# Nanobody mutations against aminoglycoside 3'-phosphotransferase

Target, aminoglycoside 3'-phosphotransferase from Pseudomonadota: MRPLDLPPGWVRNIDLVPQTIGESGAWVYRAGAAHFIKSEPISPLAELPGEIERLRWLHDTGLPCPAVIDAADHGGRHWLLMTAVPGHDLASTPGVTSEVTAETAIRVVAEALRQLHGLDPASCPFDHRASIRVAAASARYHAGLYDGNDPDQGPADYARLIAGVPTAEDLVVTHGDACFPNFMAEDGHFTGFIDCGRLGVADRYQDLALACRSLDWNYGAASIPAFLAAYGIAEPDRAKLEWYTLLDEFF

Starting nanobody, numbered sequentially rather than by an antibody scheme: QVQLQESGGGLVQAGGSLRLSCAASGSLFSAYRLGWYRQAPGKQRELVAAIRPSGRLYYANSVKGRFTISRDNAANTVYLQMNSLKPEDTAVYYCNVRLKGYLGVYEDYWGQGTQVTVSS

This is the structural model for those sequences.
């Protein structure tokens, strides 16, 4: 294993799990029992600087998430040293075979999102309203970064995205990527958010759509009504569920 | 960890059909993409078909209309139905599970592969 060229003063005798994904060049390493290091190449497309800002803001709200210990640019890369969030993510990563039932997942996700969505959106400096997110999706689509690699469906999906932009938004502080890997839990209760680089003020359906998608993928569609009820919605806006699910395909 | 075992490969004449299965011995709950890749001798491994949590399907242009990917959550299994097989489909086929790891970094898990040979 090659030695990492860490920022000066960062600990080098840590257990690291190199993660190599060909898309972003991002690296994640566990640093001892209590910390993680995240890094990505410096570029105009880098997401880590925005994630650092969002983690600092979210931490100051008192909601559980990684605390930023240090951040630096070094060796052509952005670096983040942060605290680990206790527990395990709801996706039951391969090292943690989950006894997570639909009932437990519903409780954890509803608890987490009710807390986050209960924050005052005026206090959050990150604007992710539909017009902002559609502009970003459009830029990615036209740059050939549309996820899914299906040229037969891309133009139709894009047309549907543009035609369906919500005209009214129920604005809250959203996580922005509210899927099971990003909710931490212990003993059946929520212990913190992770991967907060897309946090911002948006319609609550930005998070509800992705949460419902995770429930459907893992437990089937029959789990969705119980989740929405636990969150506090008896009559869901199905057009928004569909539209925000479609929006995510572009990221 | 997720361990993947492919089955269903073999020798078949052009125009025939095979169904590949990929049994997973771990949880697929965090799977970000379930897919089938193939690698012919002397060529790079290529993505053939994939399914995402949104239900969105991908097929390489060379297999569209002939191959179908599907998933059985109860059996923790991914399938590739291959119809109208051509000699050009001869390759080792690999099951892939892409999991979203901690803090958004993907992890890929691979099966050992199953040989598909299509004779003319």
């Amino acid at each position: 294993m090659r030695p990492l060229d860490l920022p000066p003063g960062w600990v080098r005798n840590i257990d690291l799990v190199p993660q190599t994904i060909g898309e972003s060049g991002a690296w994640v390493y566990r640093a001892g029992a209590a910390h993680f290091i995240k890094s990505e190449p410096i570029s105009p497309l880098a997401e880590l600087p925005g994630e650092i800002e969002r983690l600092r803001w979210l931490h100051d709200t008192g909601l559980p998430c990684p605390a930023v210990i240090d951040a630096a640019d070094h060796g052509g890369r952005h670096w983040l040293l942060m605290t680990a969030v206790p527990g395990h993510d709801l996706a039951s990563t391969p090292g943690v075979t989950s006894e997570v039932t639909a009932e437990t997942a519903i409780r954890v996700v509803a608890e987490a999102l009710r807390q986050l969505h209960g924050l005052d959106p005026a206090s959050c400096p990150f604007d992710h309203r539909a017009s902002i997110r559609v502009a970003a999706a459009s830029a990615r689509y036209h740059a050939g970064l549309y996820d899914g690699n299906d040229p037969d469906q891309g133009p139709a999906d894009y047309a549907r995205l543009i035609a369906g932009v919500p005209t009214a938004e129920d604005l809250v502080v959203t996580h922005g990527d509210a899927c099971f890997p990003n909710f931490m839990a212990e003993d059946g209760h929520f212990t913190g958010f992770i991967d907060c680089g897309r946090l911002g003020v948006a319609d609550r359906y930005q998070d509800l759509a992705l949460a419902c998608r995770s429930l459907d993928w893992n437990y089937g569609a029959a789990s969705i009504p119980a989740f929405l009820a636990a969150y506090g919605i008896a009559e869901p806006d199905r057009a928004k569920l569909e539209w925000y699910t479609l929006l995510d395909e572009f990221f | 960890q997720v361990q993947l075992q492919e089955s269903g490969g073999g020798l078949v004449q052009a125009g025939g059909s095979l169904r590949l299965s990929c049994a997973a011995s771990g949880s697929l709950f965090s799977a970000y993409r379930l897919g089938w890749y193939r690698q012919a001798p002397g060529k790079q491994r290529e993505l053939v078909a994939a399914i995402r949590p949104s239900g969105r399907l991908y097929y390489a242009n060379s297999v569209k209309g002939r191959f179908t990917i599907s998933r059985d959550n109860a059996a923790n299994t991914v399938y590739l139905q291959m119809n109208s097989l051509k000699p050009e489909d001869t390759a080792v086929y690999y099951c892939n599970v892409r999991l979203k790891g901690y803090l958004g970094v993907y992890e890929d898990y691979w099966g050992q592969g199953t040989q598909v040979t299509v004779s003319s």

All structures and outcomes here were predicted by models, and none was tested experimentally.

## 1. Positions 29 and 31

The starting nanobody, the first baseline, was mutated in CDR1: F to L at position 29 and A to V at 31. F29 had packed against target N218, while A31 grazed target W217.

The design came out far behind in the prediction. L29 added target A91 and Y219, and V31 packed against W217. Binder R56 lost its hydrogen bond to target Q153, but the contacts did not explain so large a drop.

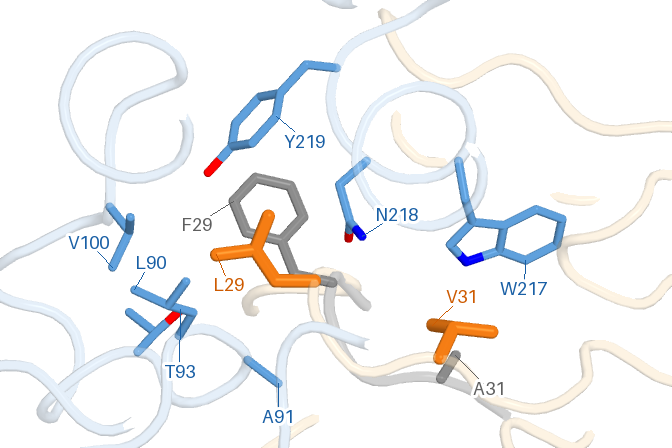
F to L at 29 and A to V at 31 near target A91, W217 and N218, with old side chains gray, new ones orange and target residues blue. Only one of the repeated predictions is pictured each time, with dashes for its possible hydrogen bonds; only those that persist from model to model count as bonds in the text.

## 2. Positions 53 and 100

The mutations were P to Y at position 53 (CDR2) and K to L at 100 (CDR3). P53 had rested on target R213 and W217, and K100 formed salt bridges with target D177 and D195.

The prediction put this design far behind, with no reliable placement on the target. Leucine cannot pair with carboxylates, and tyrosine may have been too bulky for proline's site.

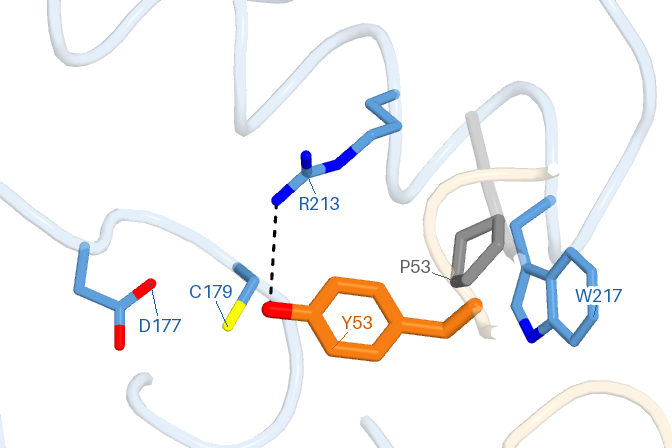
P to Y at 53, with target D177, C179, R213 and W217.

## 3. Positions 100 and 106

CDR3 received K to Y at position 100 and Y to I at 106. K100 had paired with the target aspartates, whereas Y106 only brushed target T20 and E23.

This design also fell far behind and lacked a dependable pose. Both neutral replacements of K100 had now fared badly, suggesting that its charge mattered, though neither was tested alone.

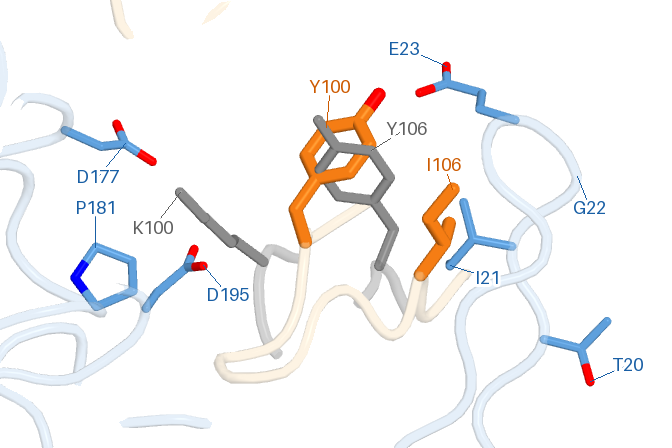
K to Y at 100 and Y to I at 106, laid onto the baseline pose near target T20, E23, D177 and D195.

## 4. Positions 27 and 103

Next came S to I at position 27 (CDR1) and L to P at 103 (CDR3). S27 had skimmed target A91 and S92. L103 packed against target V28, F36, M82 and I194, and its backbone hydrogen-bonded to target K38.

The design landed far behind, its position on the target uncertain. Proline lacks both leucine's reach and a backbone NH, so it plausibly disrupted this hydrophobic anchor.

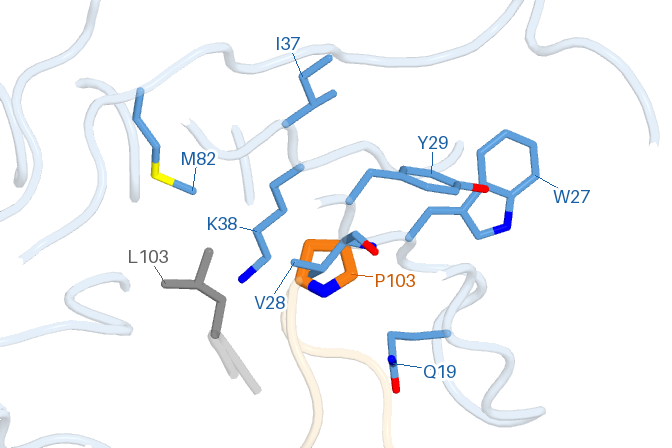
L to P at 103, laid onto the baseline pose beside target V28, K38 and M82.

## 5. Positions 51, 54 and 102

This design combined I to M at position 51 and S to N at 54 in CDR2 with Y to G at 102 in CDR3. I51 had touched target W217, S54 hydrogen-bonded to target E249, and Y102 lay against target F36 and I194.

It came out behind. M51 and N54 kept their partners, but G102 held no stable contact. The pose shifted, breaking the links from binder K100 to target D195 and from binder L103 to target K38. Losing the ring probably loosened CDR3.

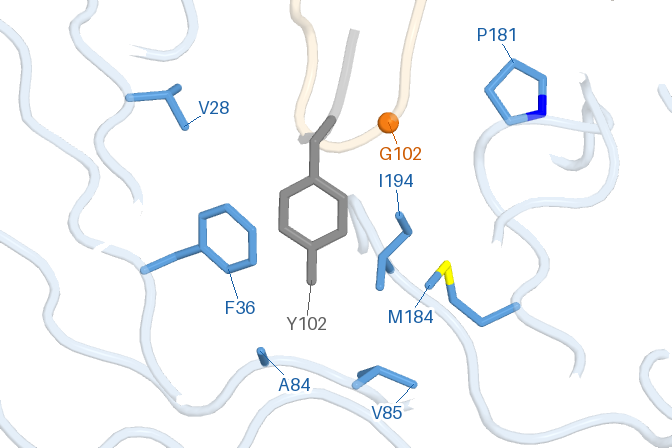
Y to G at 102, near target F36, M184 and I194.

## 6. Positions 31, 32 and 102

The mutations were A to V at position 31, Y to V at 32 (CDR1) and Y to F at 102. A31 and Y32 had only grazed target W217 and D147, respectively, while Y102 packed against target F36 and I194.

The design came out ahead in the prediction and became the baseline. V31 packed against W217, V32 had no lasting contact, and F102 added target M184. Dropping the hydroxyl may have suited this nonpolar patch, but no mutation could be credited individually.

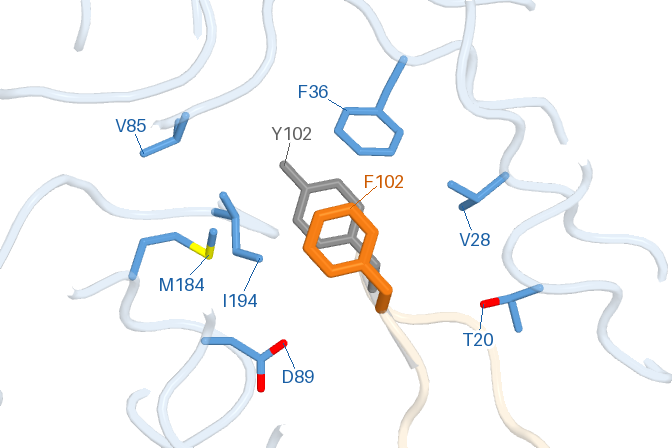
Y to F at 102, among target F36, M184 and I194.

## 7. Positions 54 and 106

Here the binder received S to T at position 54 and Y to F at 106. S54 had hydrogen-bonded to target E249, and Y106 brushed target I21 and G22.

The design finished behind. F106 remained peripheral, while T54 packed against target T245 and gave up the hydrogen bond. Threonine's extra methyl may have turned its hydroxyl away.

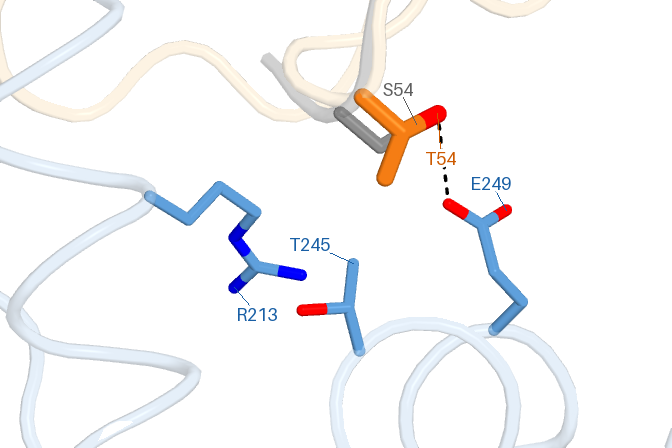
S to T at 54, near target T245 and E249.

## 8. Positions 29, 56 and 102

The mutations were F to Y at position 29, R to L at 56 (CDR2) and F to V at 102. F29 had nestled among target A91, F180, N218 and Y219. R56 formed a salt bridge with target D157, and F102 packed against target F36, M184 and I194.

The prediction left it far behind. In a shifted pose, Y29 lost a backbone hydrogen bond to N218, L56 merely touched D157, and V102 moved to target T20 and V28. Several supports had changed together, and any could have contributed.

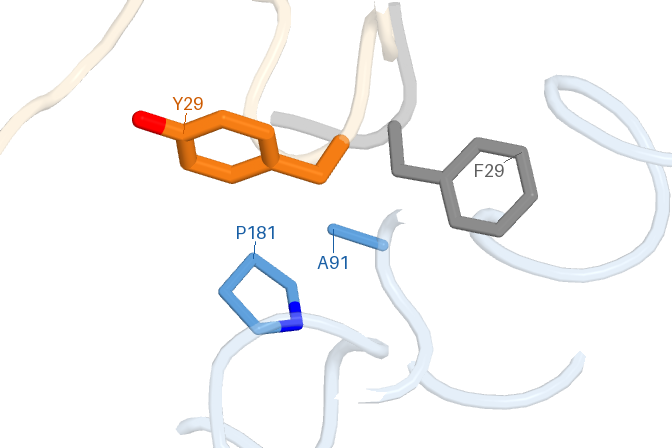
F to Y at 29 near target A91 and P181, with the old binder laid onto the new pose.

## 9. Positions 28 and 29

CDR1 received L to I at position 28 and F to L at 29. L28 had made a backbone hydrogen bond to target W217, and F29 filled the site around target A91 and N218.

The design came out about level, so the baseline stayed. I28 lost that bond, while L29 kept A91 and its backbone bond to N218. A ring at 29 appeared dispensable.

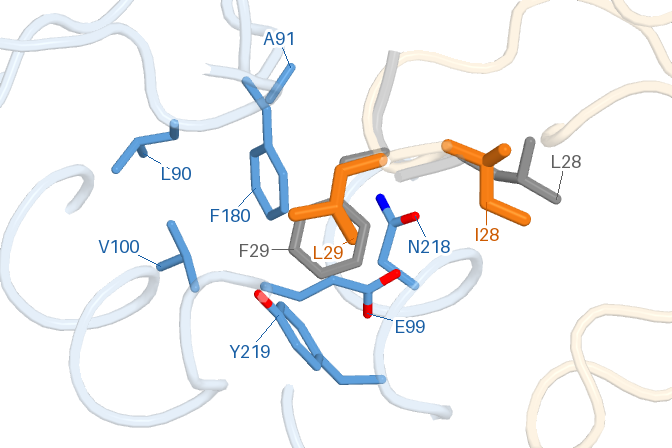
L to I at 28 and F to L at 29, near target A91, F180 and N218.

## 10. Positions 51, 53 and 56

CDR2 received I to Y at position 51, P to I at 53 and R to L at 56. I51 and P53 had packed against target W217, and R56 bonded to target D157 and the backbone of target G148.

This design fell behind. Y51 and I53 preserved the packing, but L56 only touched target E249. As in design 8, leucine was probably a poor match for these acidic surroundings.

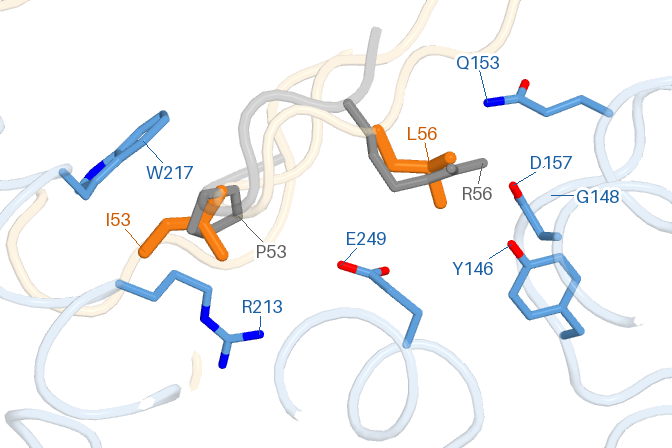
P to I at 53 and R to L at 56, near target D157, W217 and E249.

## 11. Positions 58 and 101

The mutations were Y to I at position 58 (CDR2) and G to L at 101 (CDR3). Y58 had lain against target N149 and D150, while G101 barely reached target T20.

The prediction put it ahead, making it the new baseline. I58 kept D150, and L101 packed against T20. Binder R52 and R56 gained salt bridges to target D147 and E249, respectively, so the benefit may have been indirect.

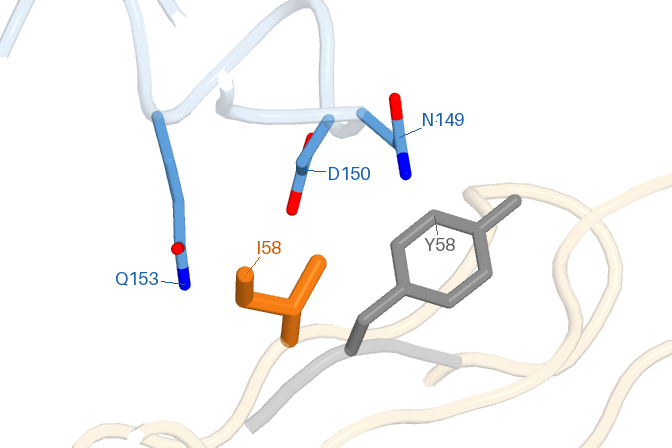
Y to I at 58, beside target N149, D150 and Q153.

## 12. Positions 29 and 33

CDR1 received F to L at position 29 and R to A at 33. F29 still occupied the site around target A91 and N218, and R33 formed a salt bridge with target D147.

The design came out ahead and replaced the baseline. L29 kept A91 and N218, while A33 made no steady contact. Binder R98 gained a salt bridge to target E23, and binder P53 regained target W217, though binder R52 lost D147. Since L29 had brought no gain in designs 1 and 9, removing R33 may have let the loops settle.

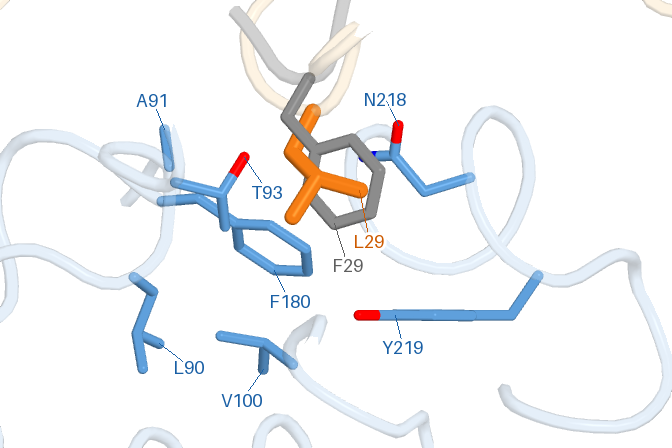
F to L at 29, near target A91, F180 and N218.

## 13. Positions 34 and 98

The binder received L to M at position 34 (CDR1) and R to Y at 98 (CDR3). L34 had packed against target W217, and R98 paired with target E23.

The design dropped far behind. M34 retained W217, but Y98 scarcely reached E23, making the lost charge pair the likelier cause.

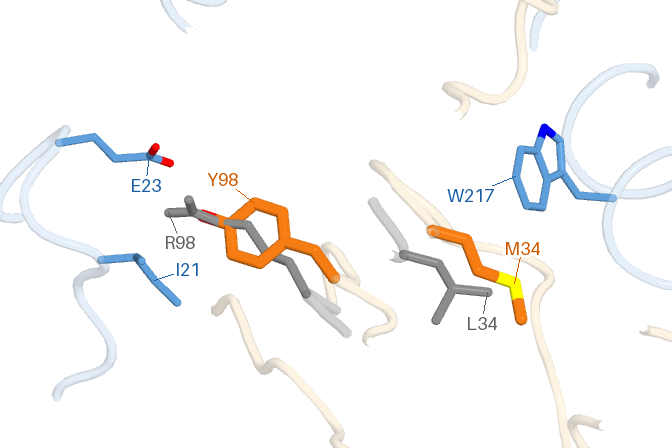
L to M at 34 and R to Y at 98, with target E23 and W217.

## 14. Positions 29 and 104

Next came L to V at position 29 and G to E at 104 (CDR3). L29 had touched target A91 and N218, while G104 grazed target D195.

It finished far behind in the prediction. V29 kept both partners, but E104 brought a negative charge beside target D177 and D195, and binder K100 lost its salt bridge to D195. Repulsion was the probable cause.

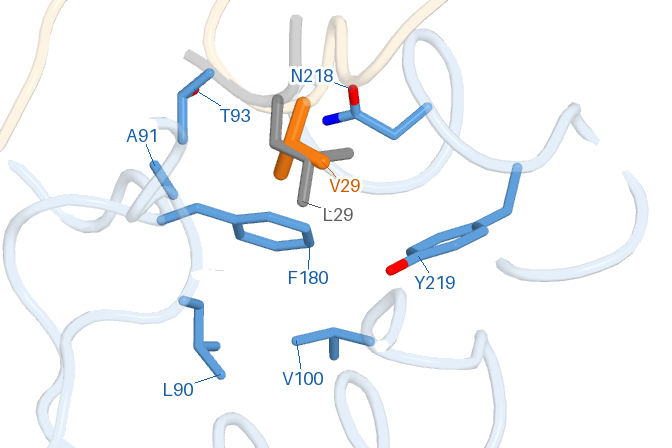
L to V at 29, near target A91, F180 and N218.

## 15. Positions 29 and 51

The mutations were L to P at position 29 and I to V at 51. L29 had packed against target A91 and N218, and I51 against target W217.

The design came out behind. V51 kept W217, while P29 lost its packing on N218 but retained the backbone hydrogen bond. Binder S27 lost a hydrogen bond to A91, so proline may have distorted CDR1.

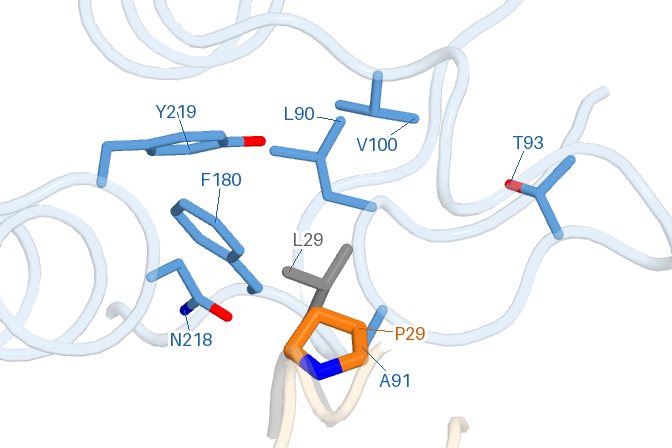
L to P at 29, near target A91, T93 and N218.

## 16. Positions 27 and 30

CDR1 received S to Y at position 27 and S to D at 30. S27 had hydrogen-bonded to target A91 and T93, and S30 touched target P181.

The prediction placed it far behind. Y27 moved to target S92 and T97, D30 hydrogen-bonded to target F180 and S214, and binder L29 lost its backbone bond to target N218. The new bonds apparently did not make up for the old ones.

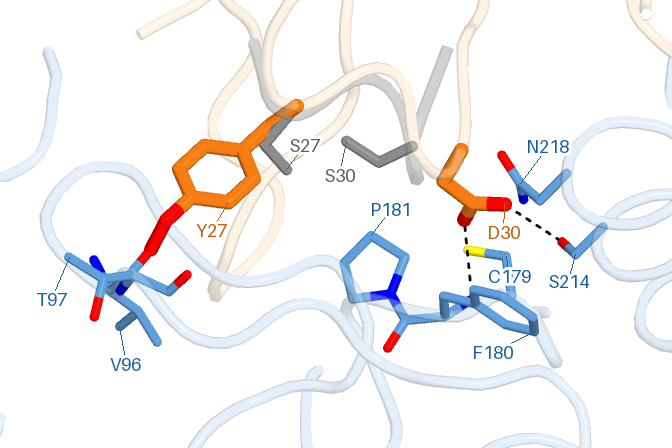
S to Y at 27 and S to D at 30, near target T97, F180 and S214.

## What the target favored

Design 12 was the best overall, far ahead of the start and with a confidently predicted interface. It carried the mutations from designs 6, 11 and 12.

Final nanobody: QVQLQESGGGLVQAGGSLRLSCAASGSLLSVVALGWYRQAPGKQRELVAAIRPSGRLIYANSVKGRFTISRDNAANTVYLQMNSLKPEDTAVYYCNVRLKLFLGVYEDYWGQGTQVTVSS

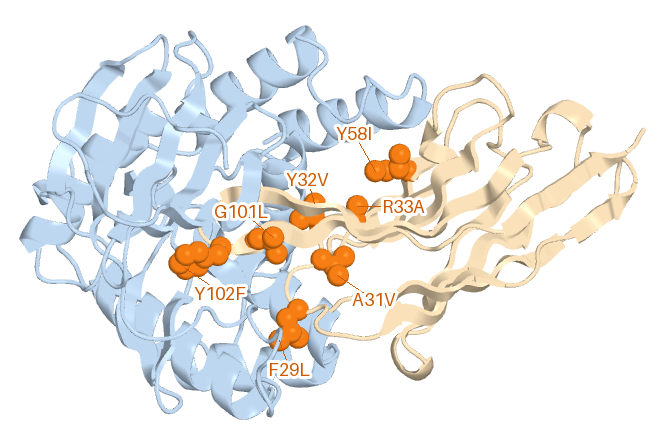
The final complex, with the target pale blue, the binder pale orange and side chains differing from the start as orange spheres.

Although no mutation was tested alone, the predictions favored positive side chains facing the target's acidic patches: binder K100 at D177 and D195, R98 at E23, R56 at D147, D157 and E249, and R52 at E249. Binder R33 showed that not every salt bridge was needed.

They also favored an aromatic ring at binder position 102 and leucine at 103 against target F36 and I194, with nonpolar V31, L34, I51 and P53 from the binder surrounding target W217. Small, polar serines suited binder positions 27 and 54, and position 29 accepted leucine or phenylalanine.

The predictions argued against neutralizing binder positions 56, 98 or 100, shrinking 102, introducing proline at 29 or 103, or placing an acid at 104 beside the target's aspartates.